Reshaping an antibody Fv against a chagasin-domain protein

The starting design is an antibody Fv, a pair of heavy and light variable domains, whose binding loops lie across loops, strands and a helical patch of its target. That target is a proteinase inhibitor I42 chagasin domain-containing protein from Bacteroidota. All structures and binding outcomes here are inferred by computation, not measured.

Target sequence: MKFTLISFILILSSTITFAQNTSEPPVQNISPDSTVVFRLFSTRNIYTFIKLNTRNGQMWQVQWGIDSKYRFESSLSDVSQVSSVEEKNGRFFLYPTTNVYNFILLDQVNGKTWQVQWGKEAERMVVRIY

Starting design: VH: EVQLQQSGAELVKAGASVKLSCPASGLTYPDNFAHWVKQRPEQGLEWIGRIYLLNGEKKFDPKFQGKATITADTSSNTAYLQLSSLTSEDTAVYYCARSVNGDFAYWGQGTTLTVSS VL: DIQMTQSSSSFSVSLGDRVTITCKATEDLRFDLAWYQQKPGSAPRLLISGADVLATGVPSRFSGSGSGKDYTLSITSLQTEDVATYYCQQDKRAVTTFGGGTKLEIK

Structure prediction before any mutation:
Amino acid sequence: MKFTLISFILILSSTITFAQNTSEPPVQNISPDSTVVFRLFSTRNIYTFIKLNTRNGQMWQVQWGIDSKYRFESSLSDVSQVSSVEEKNGRFFLYPTTNVYNFILLDQVNGKTWQVQWGKEAERMVVRIY
Amino acid sequence: EVQLQQSGAELVKAGASVKLSCPASGLTYPDNFAHWVKQRPEQGLEWIGRIYLLNGEKKFDPKFQGKATITADTSSNTAYLQLSSLTSEDTAVYYCARSVNGDFAYWGQGTTLTVSS
Amino acid sequence: DIQMTQSSSSFSVSLGDRVTITCKATEDLRFDLAWYQQKPGSAPRLLISGADVLATGVPSRFSGSGSGKDYTLSITSLQTEDVATYYCQQDKRAVTTFGGGTKLEIK
């Protein structure tokens, strides 16, 4: 029996890590209130959420857990995708993908999309999809 | 199983250019970074730069801006390092590596480059 | 760029010793630090990710710890196959950097 590092092995620090794709996206428990300013989205890491400013598309990673050394918030994107006068509650939304590290950010007003890669700061990316 | 099989040793004259290759097998999706790392004889590891295979985005250590070019061919799962205007300071072993979420879990065997005058 | 310093370039050690290798960063890494082992003639091998998580296949005698700017790699009950050079690496920033390395030599 052969084992590959990608297929069967946890490679990440405080997180559960499999191969980079799963059969289903992470399950979300999102408030039905479309007017909220901030939302949290679940990732495949049970200790990590993505916080979204729904008005402008800014994002953070929020880590929690039993071990206090892993409790912190860090920037995933500090870029507003719109001007302040164009900000609108519920304008932006995140959609998880079957790739463990990737979400799609949607501007629900004009339809623009971005690939959002979360994880360690060194490998975070927010890249426009044309 | 993941394997990075680097191209063979190179002997190249000063002033010339060289292009090193690093095909990978066992990595089926291009959502990883390919990195290049330099190690001069009896010296430590120096990170050169990286490319994200999915979209081609690049980052370099400032010391290698203008010296190194990194490219990739997603269809062949191959990363490339091109070094220009070679000098004796470029004589080293060059490693490629792949990262998923920051960890350099997979390394090639290294390619020895010797720059002659 | 974040600079990484390993205070000792080499240690003389005995089999069975507990060995501690230190690494200091110029900025808070928030645990985004890895350790690598390199034997002569070979590529580096990932030992520890996220400051304290052993990579697959790494013996339990290896452990990592630390926070902020200061991190350590520990080897309990040193074995002959542990003779190598050890590098820390910050992977917090896209421009990643390695420490200068610490070589272990048997007395």

Residues are numbered sequentially along each chain, not by an antibody convention. Heavy CDR-H3 meets the target loop running from Lys120 to Glu123. Heavy Ser99 and the backbones of heavy Asn101 and Gly102 hydrogen-bond to target Glu123, while heavy Asp103 and light Asp91 form salt bridges with target Lys120. Heavy Phe33 and Tyr52 rest against target Met125, and light CDR-L1 covers target Lys69, Tyr70 and Phe72. Each design below is made from, and compared with, the best one so far, called the working design.

Design 1. Q: What does light p.Gly50Leu, in CDR-L2, do to the starting design? A: It is predicted to diminish binding greatly and is dropped. Light Gly50 only grazes target Ser13 and Lys120, but with leucine there the Fv can no longer be placed reliably on the target. Glycine needs little room and allows unusual backbone angles, so leucine may crowd the site or strain the loop.

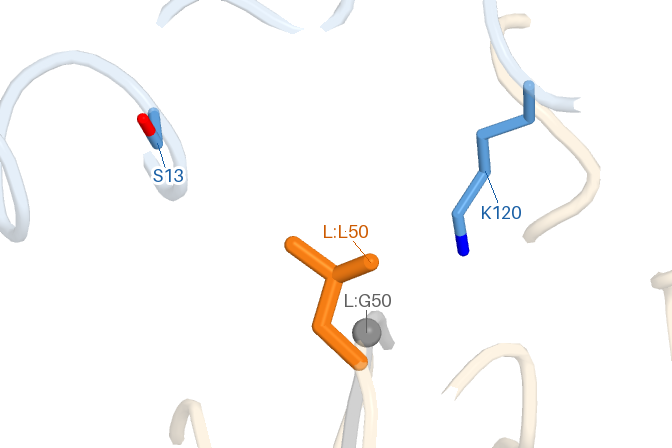
Light p.Gly50Leu, with the old residue in gray, the new one in orange, and target Ser13 and Lys120 in blue. Only one of the repeated predictions is pictured each time, with dashes for its possible hydrogen bonds; the text follows the consensus of the predictions, so the two can differ.

Design 2. Q: How does heavy p.Tyr106Asp, which trades a ring for an acid in CDR-H3, fare? A: It ranks about level, and the working design stays. Neither residue keeps a lasting contact with the target, which may explain the tolerance. Elsewhere, the salt bridge from light Arg93 to target Glu121 disappears at no evident cost.

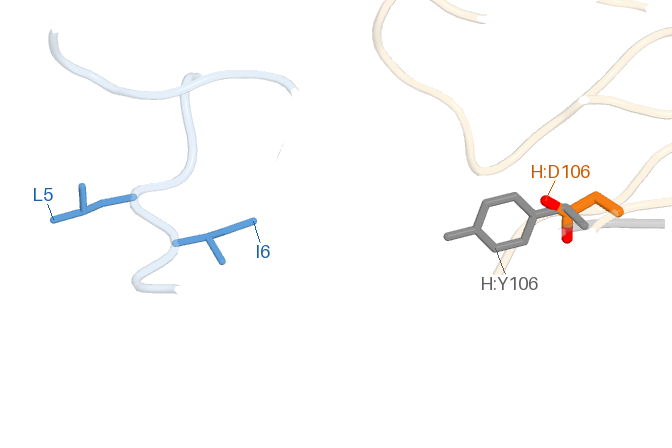
Heavy p.Tyr106Asp, shown with target Leu5 and Ile6.

Design 3. Q: What follows from light p.Lys92Ile in CDR-L3? A: Predicted binding is far weaker, so lysine stays. Light Lys92 shares a backbone-to-backbone hydrogen bond with target Ala122, and the swap leaves the binding position uncertain. Isoleucine has the same backbone atoms, but it branches close to them and might alter the loop shape that presents them.

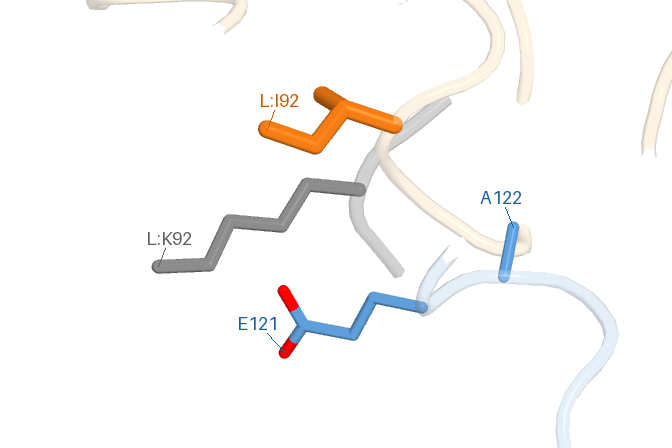
Light p.Lys92Ile, shown with target Glu121 and Ala122.

Design 4. Q: What happens when light p.Asp32Trp puts a large aromatic group in CDR-L1? A: The prediction is essentially unchanged, and the swap is not kept. Tryptophan lies against target Lys120, as aspartate does. The Fv shifts, so that light Arg30 gains a salt bridge with target Glu121 while heavy Asn101 loses its packing against target Lys120. Gain and loss may roughly cancel.

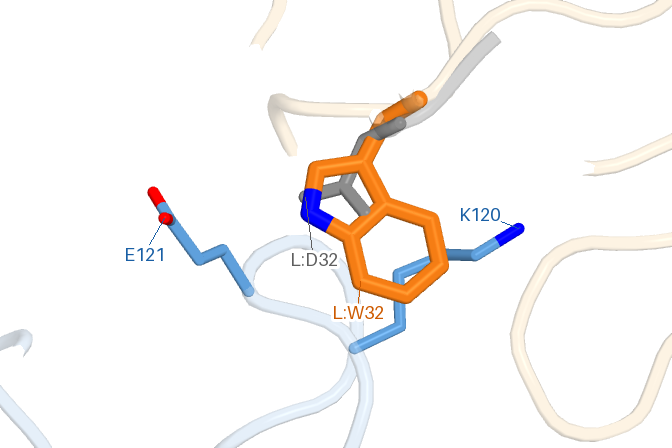
Light p.Asp32Trp, shown with target Lys120 and Glu121.

Design 5. Q: How does heavy p.Asn101Leu, in the middle of CDR-H3, compare? A: It comes out behind in the prediction and is set aside. Heavy Asn101 nestles against target Tyr101 and Lys120, hydrogen-bonds to that lysine's backbone, and uses its own backbone to bond to target Glu123. In a shifted complex, leucine still touches the tyrosine and makes a backbone bond to the lysine, but the original hydrogen bonds are gone. The two side chains are similar in size, so the missing polar amide is a likely cause.

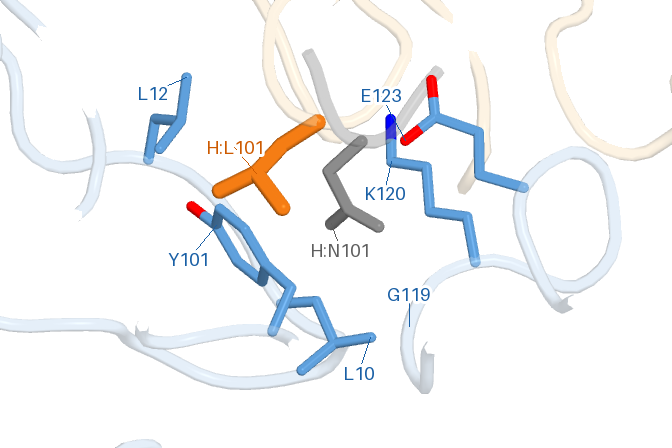
Heavy p.Asn101Leu, with target residues including Tyr101, Lys120 and Glu123.

Design 6. Q: And heavy p.Asn101Ile, at the same position? A: It also ranks lower in the prediction, and asparagine remains. No dependable arrangement emerges, so the new contacts cannot be read. Like leucine, isoleucine has no side-chain group for hydrogen bonding, which supports the idea that this spot needs more than a hydrophobic filler.

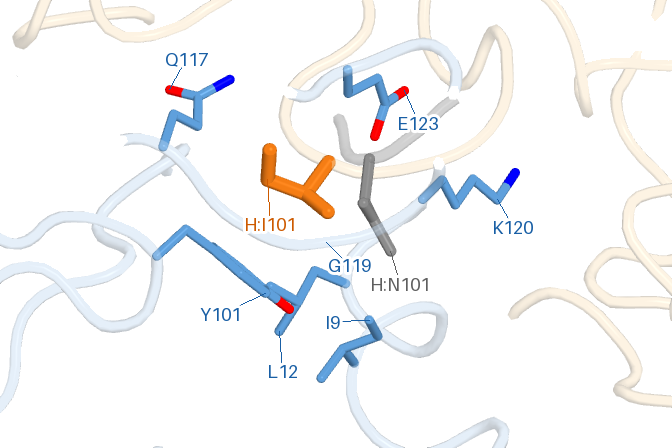
Heavy p.Asn101Ile, with target residues including Tyr101, Gly119, Lys120 and Glu123.

Design 7. Q: What does the neutral, polar side chain of light p.Lys92Asn do in CDR-L3? A: It underperforms badly in silico and is discarded. The complex again becomes uncertain, and the backbone bond to target Ala122 cannot be confirmed. Asparagine is neither hydrophobic nor branched next to the backbone, so those traits cannot explain both swaps at this position. Lysine's length or charge may support the loop, though its backbone contact does not reveal how.

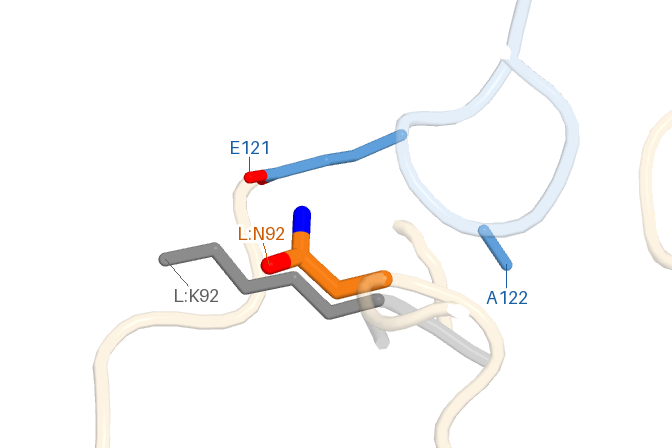
Light p.Lys92Asn, shown with target Glu121 and Ala122.

Design 8. Q: Where does light p.Asp91Tyr, one position earlier in CDR-L3, land? A: Predicted binding is weaker, and the working design stands. Light Asp91 presses against target Lys120 and pairs with its charge, whereas the tyrosine version has no well-defined fit. The swap both removes a charge and adds a bulky ring, and this design alone cannot separate those effects.

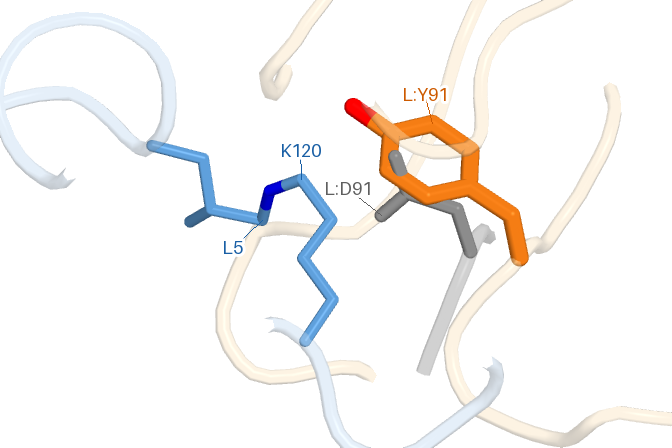
Light p.Asp91Tyr, shown with target Leu5 and Lys120.

Design 9. Q: What comes of heavy p.Tyr29Phe, which removes a hydroxyl from CDR-H1? A: It is predicted to boost binding and becomes the working design. Tyrosine brushes target Asn21 and Asn99, and phenylalanine brushes only Asn21. The Fv shifts, and heavy Glu57 loses its packing with target Met125. These contacts do not explain the gain, although a more hydrophobic ring might seat its own loop differently.

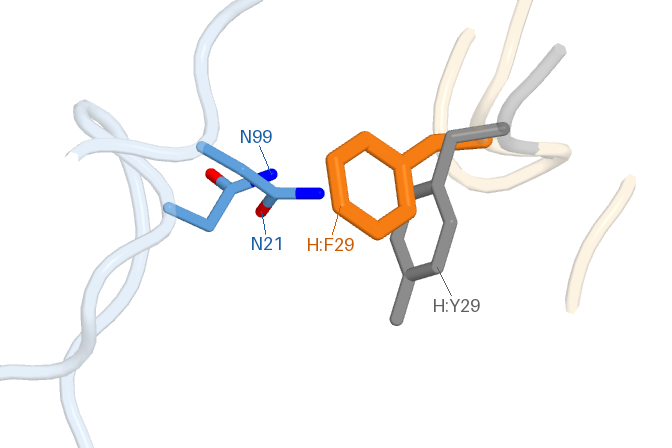
Heavy p.Tyr29Phe, shown with target Asn21 and Asn99.

Design 10. Q: How does light p.Asp91Asn, turning the CDR-L3 acid into an amide, fare? A: It comes out ahead in the prediction and is carried forward with heavy Phe29. Asparagine gives up the salt bridge but stays against target Lys120, and the backbone of heavy Asn101 gains a hydrogen bond to that lysine. Negative charge is thus dispensable here, which points to bulk as tyrosine's problem. With heavy Asp103 and light Asp32 already beside the lysine, a small neutral neighbor may ease repulsion among the acids.

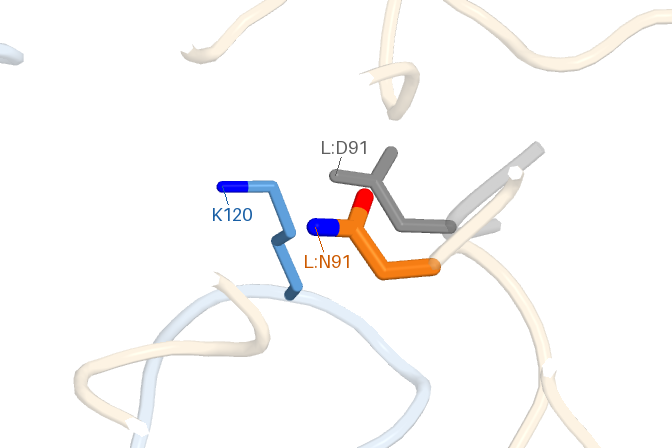
Light p.Asp91Asn, shown with target Lys120.

Design 11. Q: What is the joint effect of heavy p.Phe29Tyr + heavy p.Tyr52Asp + light p.Ala94Thr, in CDR-H1, CDR-H2 and CDR-L3? A: The combination underperforms in silico and is dropped. Heavy Tyr52 hydrogen-bonds to target Gln115 and Gln117 and lies against Gln117 and Met125, while the shorter aspartate hardly reaches Met125. Heavy position 29 has no lasting contact either way, and light position 94 just skims target Ala122 in both forms. As the Fv shifts, heavy Leu54 takes over from heavy Phe33 against target Met125, light Phe31 leaves target Lys69, and light Lys92 loses its bond to target Ala122. Losing heavy Tyr52 is a plausible cause, but the design also undoes an earlier gain, so no single swap can be blamed.

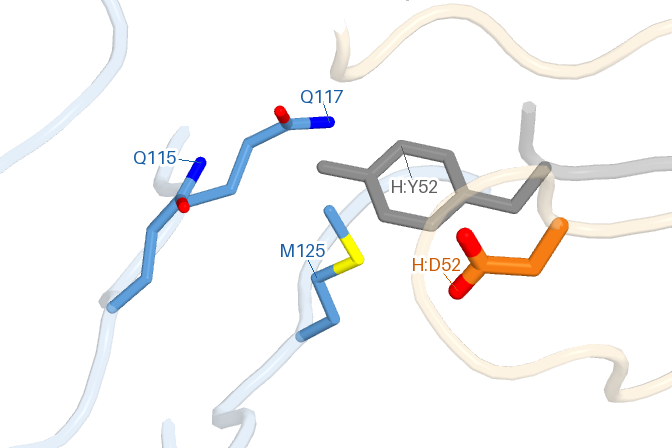
Heavy p.Tyr52Asp, shown with target Gln115, Gln117 and Met125.

Design 12. Q: What do light p.Phe31Lys + light p.Val53Thr + light p.Ala55Gln do by making CDR-L1 and CDR-L2 more polar? A: Predicted binding holds about steady, and none is kept. Light Phe31 leans on target Lys69 and Tyr70, whereas lysine contacts only the tyrosine and adds a hydrogen bond to it. Light positions 53 and 55 make no persistent contact before or after. The Fv shifts, bringing heavy Val100 against target Tyr101, and the new contacts may offset the lost one.

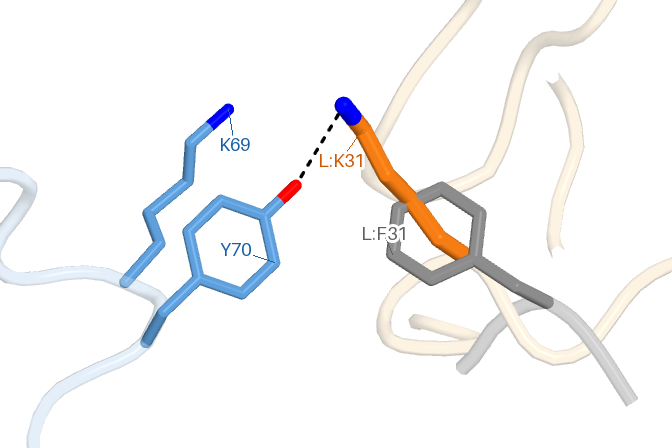
Light p.Phe31Lys, shown with target Lys69 and Tyr70.

Design 13. Q: How does light p.Val53Ile, adding a carbon in CDR-L2, compare? A: It roughly ties in the prediction, so valine stays. Valine has no consistent contact in the working design, and isoleucine only grazes target Ser14 and Thr15. Such a glancing touch probably buries too little surface to matter.

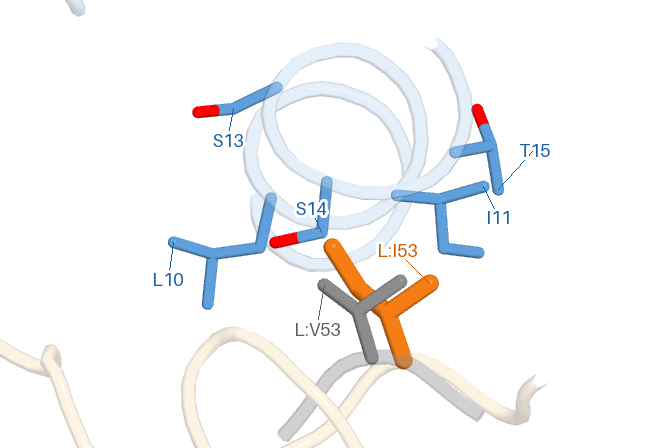
Light p.Val53Ile, with target residues including Ser13, Ser14 and Thr15.

Design 14. Q: What does heavy p.Gly102Asn do in CDR-H3? A: It is predicted to diminish binding sharply and is not adopted. The backbone of heavy Gly102 hydrogen-bonds to target Glu123, and with asparagine the Fv finds no reliable position. Where a backbone approaches the target so closely, a side chain of this size and polarity may be hard to accommodate.

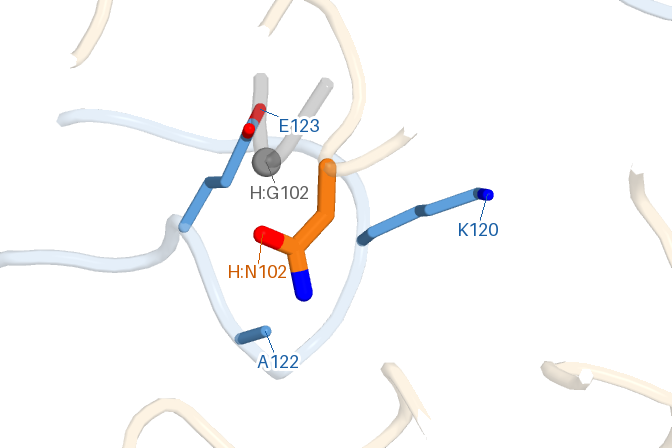
Heavy p.Gly102Asn, shown with target Lys120, Ala122 and Glu123.

Design 15. Q: What is the joint effect of heavy p.Gly102Ala + heavy p.Tyr106Leu + light p.Phe31Leu, in CDR-H3 and CDR-L1? A: The combination outperforms the working design in silico and replaces it. Heavy Ala102 keeps the backbone bond to target Glu123 and now also fits against target Lys120 and Glu123, suggesting room for a methyl group where asparagine is too large. Heavy Leu106 makes a hydrophobic contact with target Phe18 that tyrosine lacks. Light Leu31 preserves the packing with target Lys69 and Tyr70. The Fv shifts, and heavy Tyr52 loses its hydrogen bond to target Gln117. The added nonpolar contact may account for the gain, but no swap is tested alone.

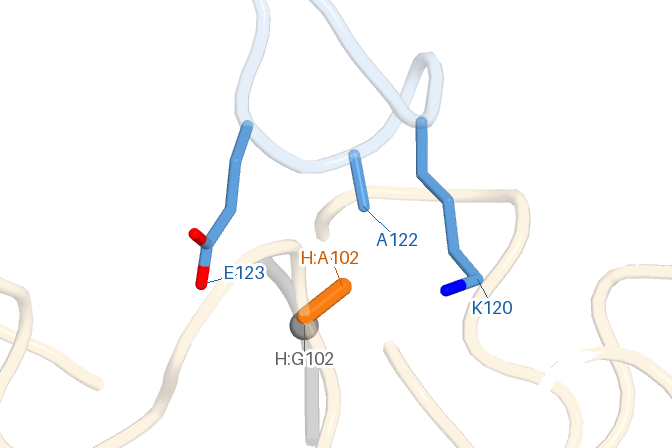
Heavy p.Gly102Ala, shown with target Lys120, Ala122 and Glu123.

Design 16. Q: What comes of heavy p.Phe33Asn + heavy p.Asn101Tyr + light p.Thr56Lys, in CDR-H1, CDR-H3 and CDR-L2? A: Predicted binding is much weaker, and the working design stays. The swaps remove the heavy Phe33 ring from target Glu123 and Met125, replace the hydrogen-bonding heavy Asn101 with a bulky ring, and add charge where light Thr56 skims target Thr17. No trustworthy complex results. Either heavy swap could be responsible, though the effects cannot be separated.

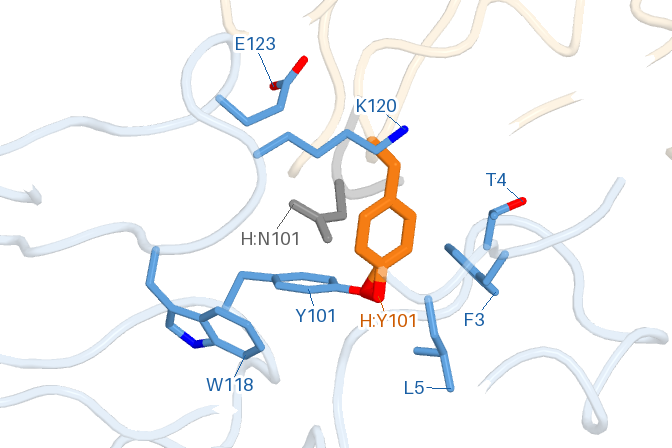
Heavy p.Asn101Tyr, with target residues including Tyr101, Trp118, Lys120 and Glu123.

The best design overall is design 15, which ranks far higher than the start in the prediction and has a confidently modelled interface. It carries heavy p.Tyr29Phe + heavy p.Gly102Ala + heavy p.Tyr106Leu + light p.Phe31Leu + light p.Asp91Asn.

Final design: VH: EVQLQQSGAELVKAGASVKLSCPASGLTFPDNFAHWVKQRPEQGLEWIGRIYLLNGEKKFDPKFQGKATITADTSSNTAYLQLSSLTSEDTAVYYCARSVNADFALWGQGTTLTVSS VL: DIQMTQSSSSFSVSLGDRVTITCKATEDLRLDLAWYQQKPGSAPRLLISGADVLATGVPSRFSGSGSGKDYTLSITSLQTEDVATYYCQQNKRAVTTFGGGTKLEIK

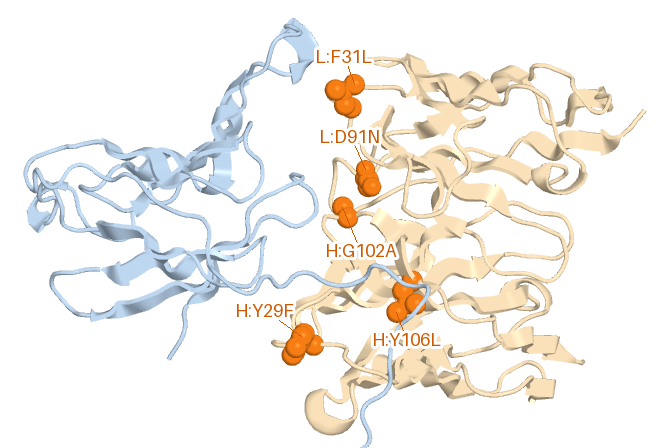
The whole final complex, with the target in pale blue, the binder in pale orange, and side chains that differ from the start as orange spheres.

The predictions favor a binder that fits closely around the target loop from Lys120 to Glu123. They prefer asparagine at heavy 101, a very small residue at heavy 102, a compact neutral amide at light 91, and lysine at light 92, whose backbone bonds to target Ala122. The final model also pairs heavy Asp103 with target Lys120, heavy Ser99 with target Glu123, and heavy Arg50 with the backbone of target Ala122, although no swap tests these.

Around that center, the favored design keeps aromatic heavy Phe33 and Tyr52 against target Met125, heavy Leu106 against target Phe18, and light Leu31 against target Lys69 and Tyr70. Support for these choices comes from combined swaps and is less certain. Phenylalanine at heavy 29 is preferred to tyrosine in its own right, despite little target contact, while light 31, 32 and 53 appear to tolerate change.

The predictions argue against leucine in place of light Gly50, tyrosine at light 91, isoleucine or asparagine at light 92, hydrophobic replacements for heavy Asn101, and a side chain as large as asparagine at heavy 102. Near the central target loop, they favor small adjustments that preserve the backbone hydrogen bonds.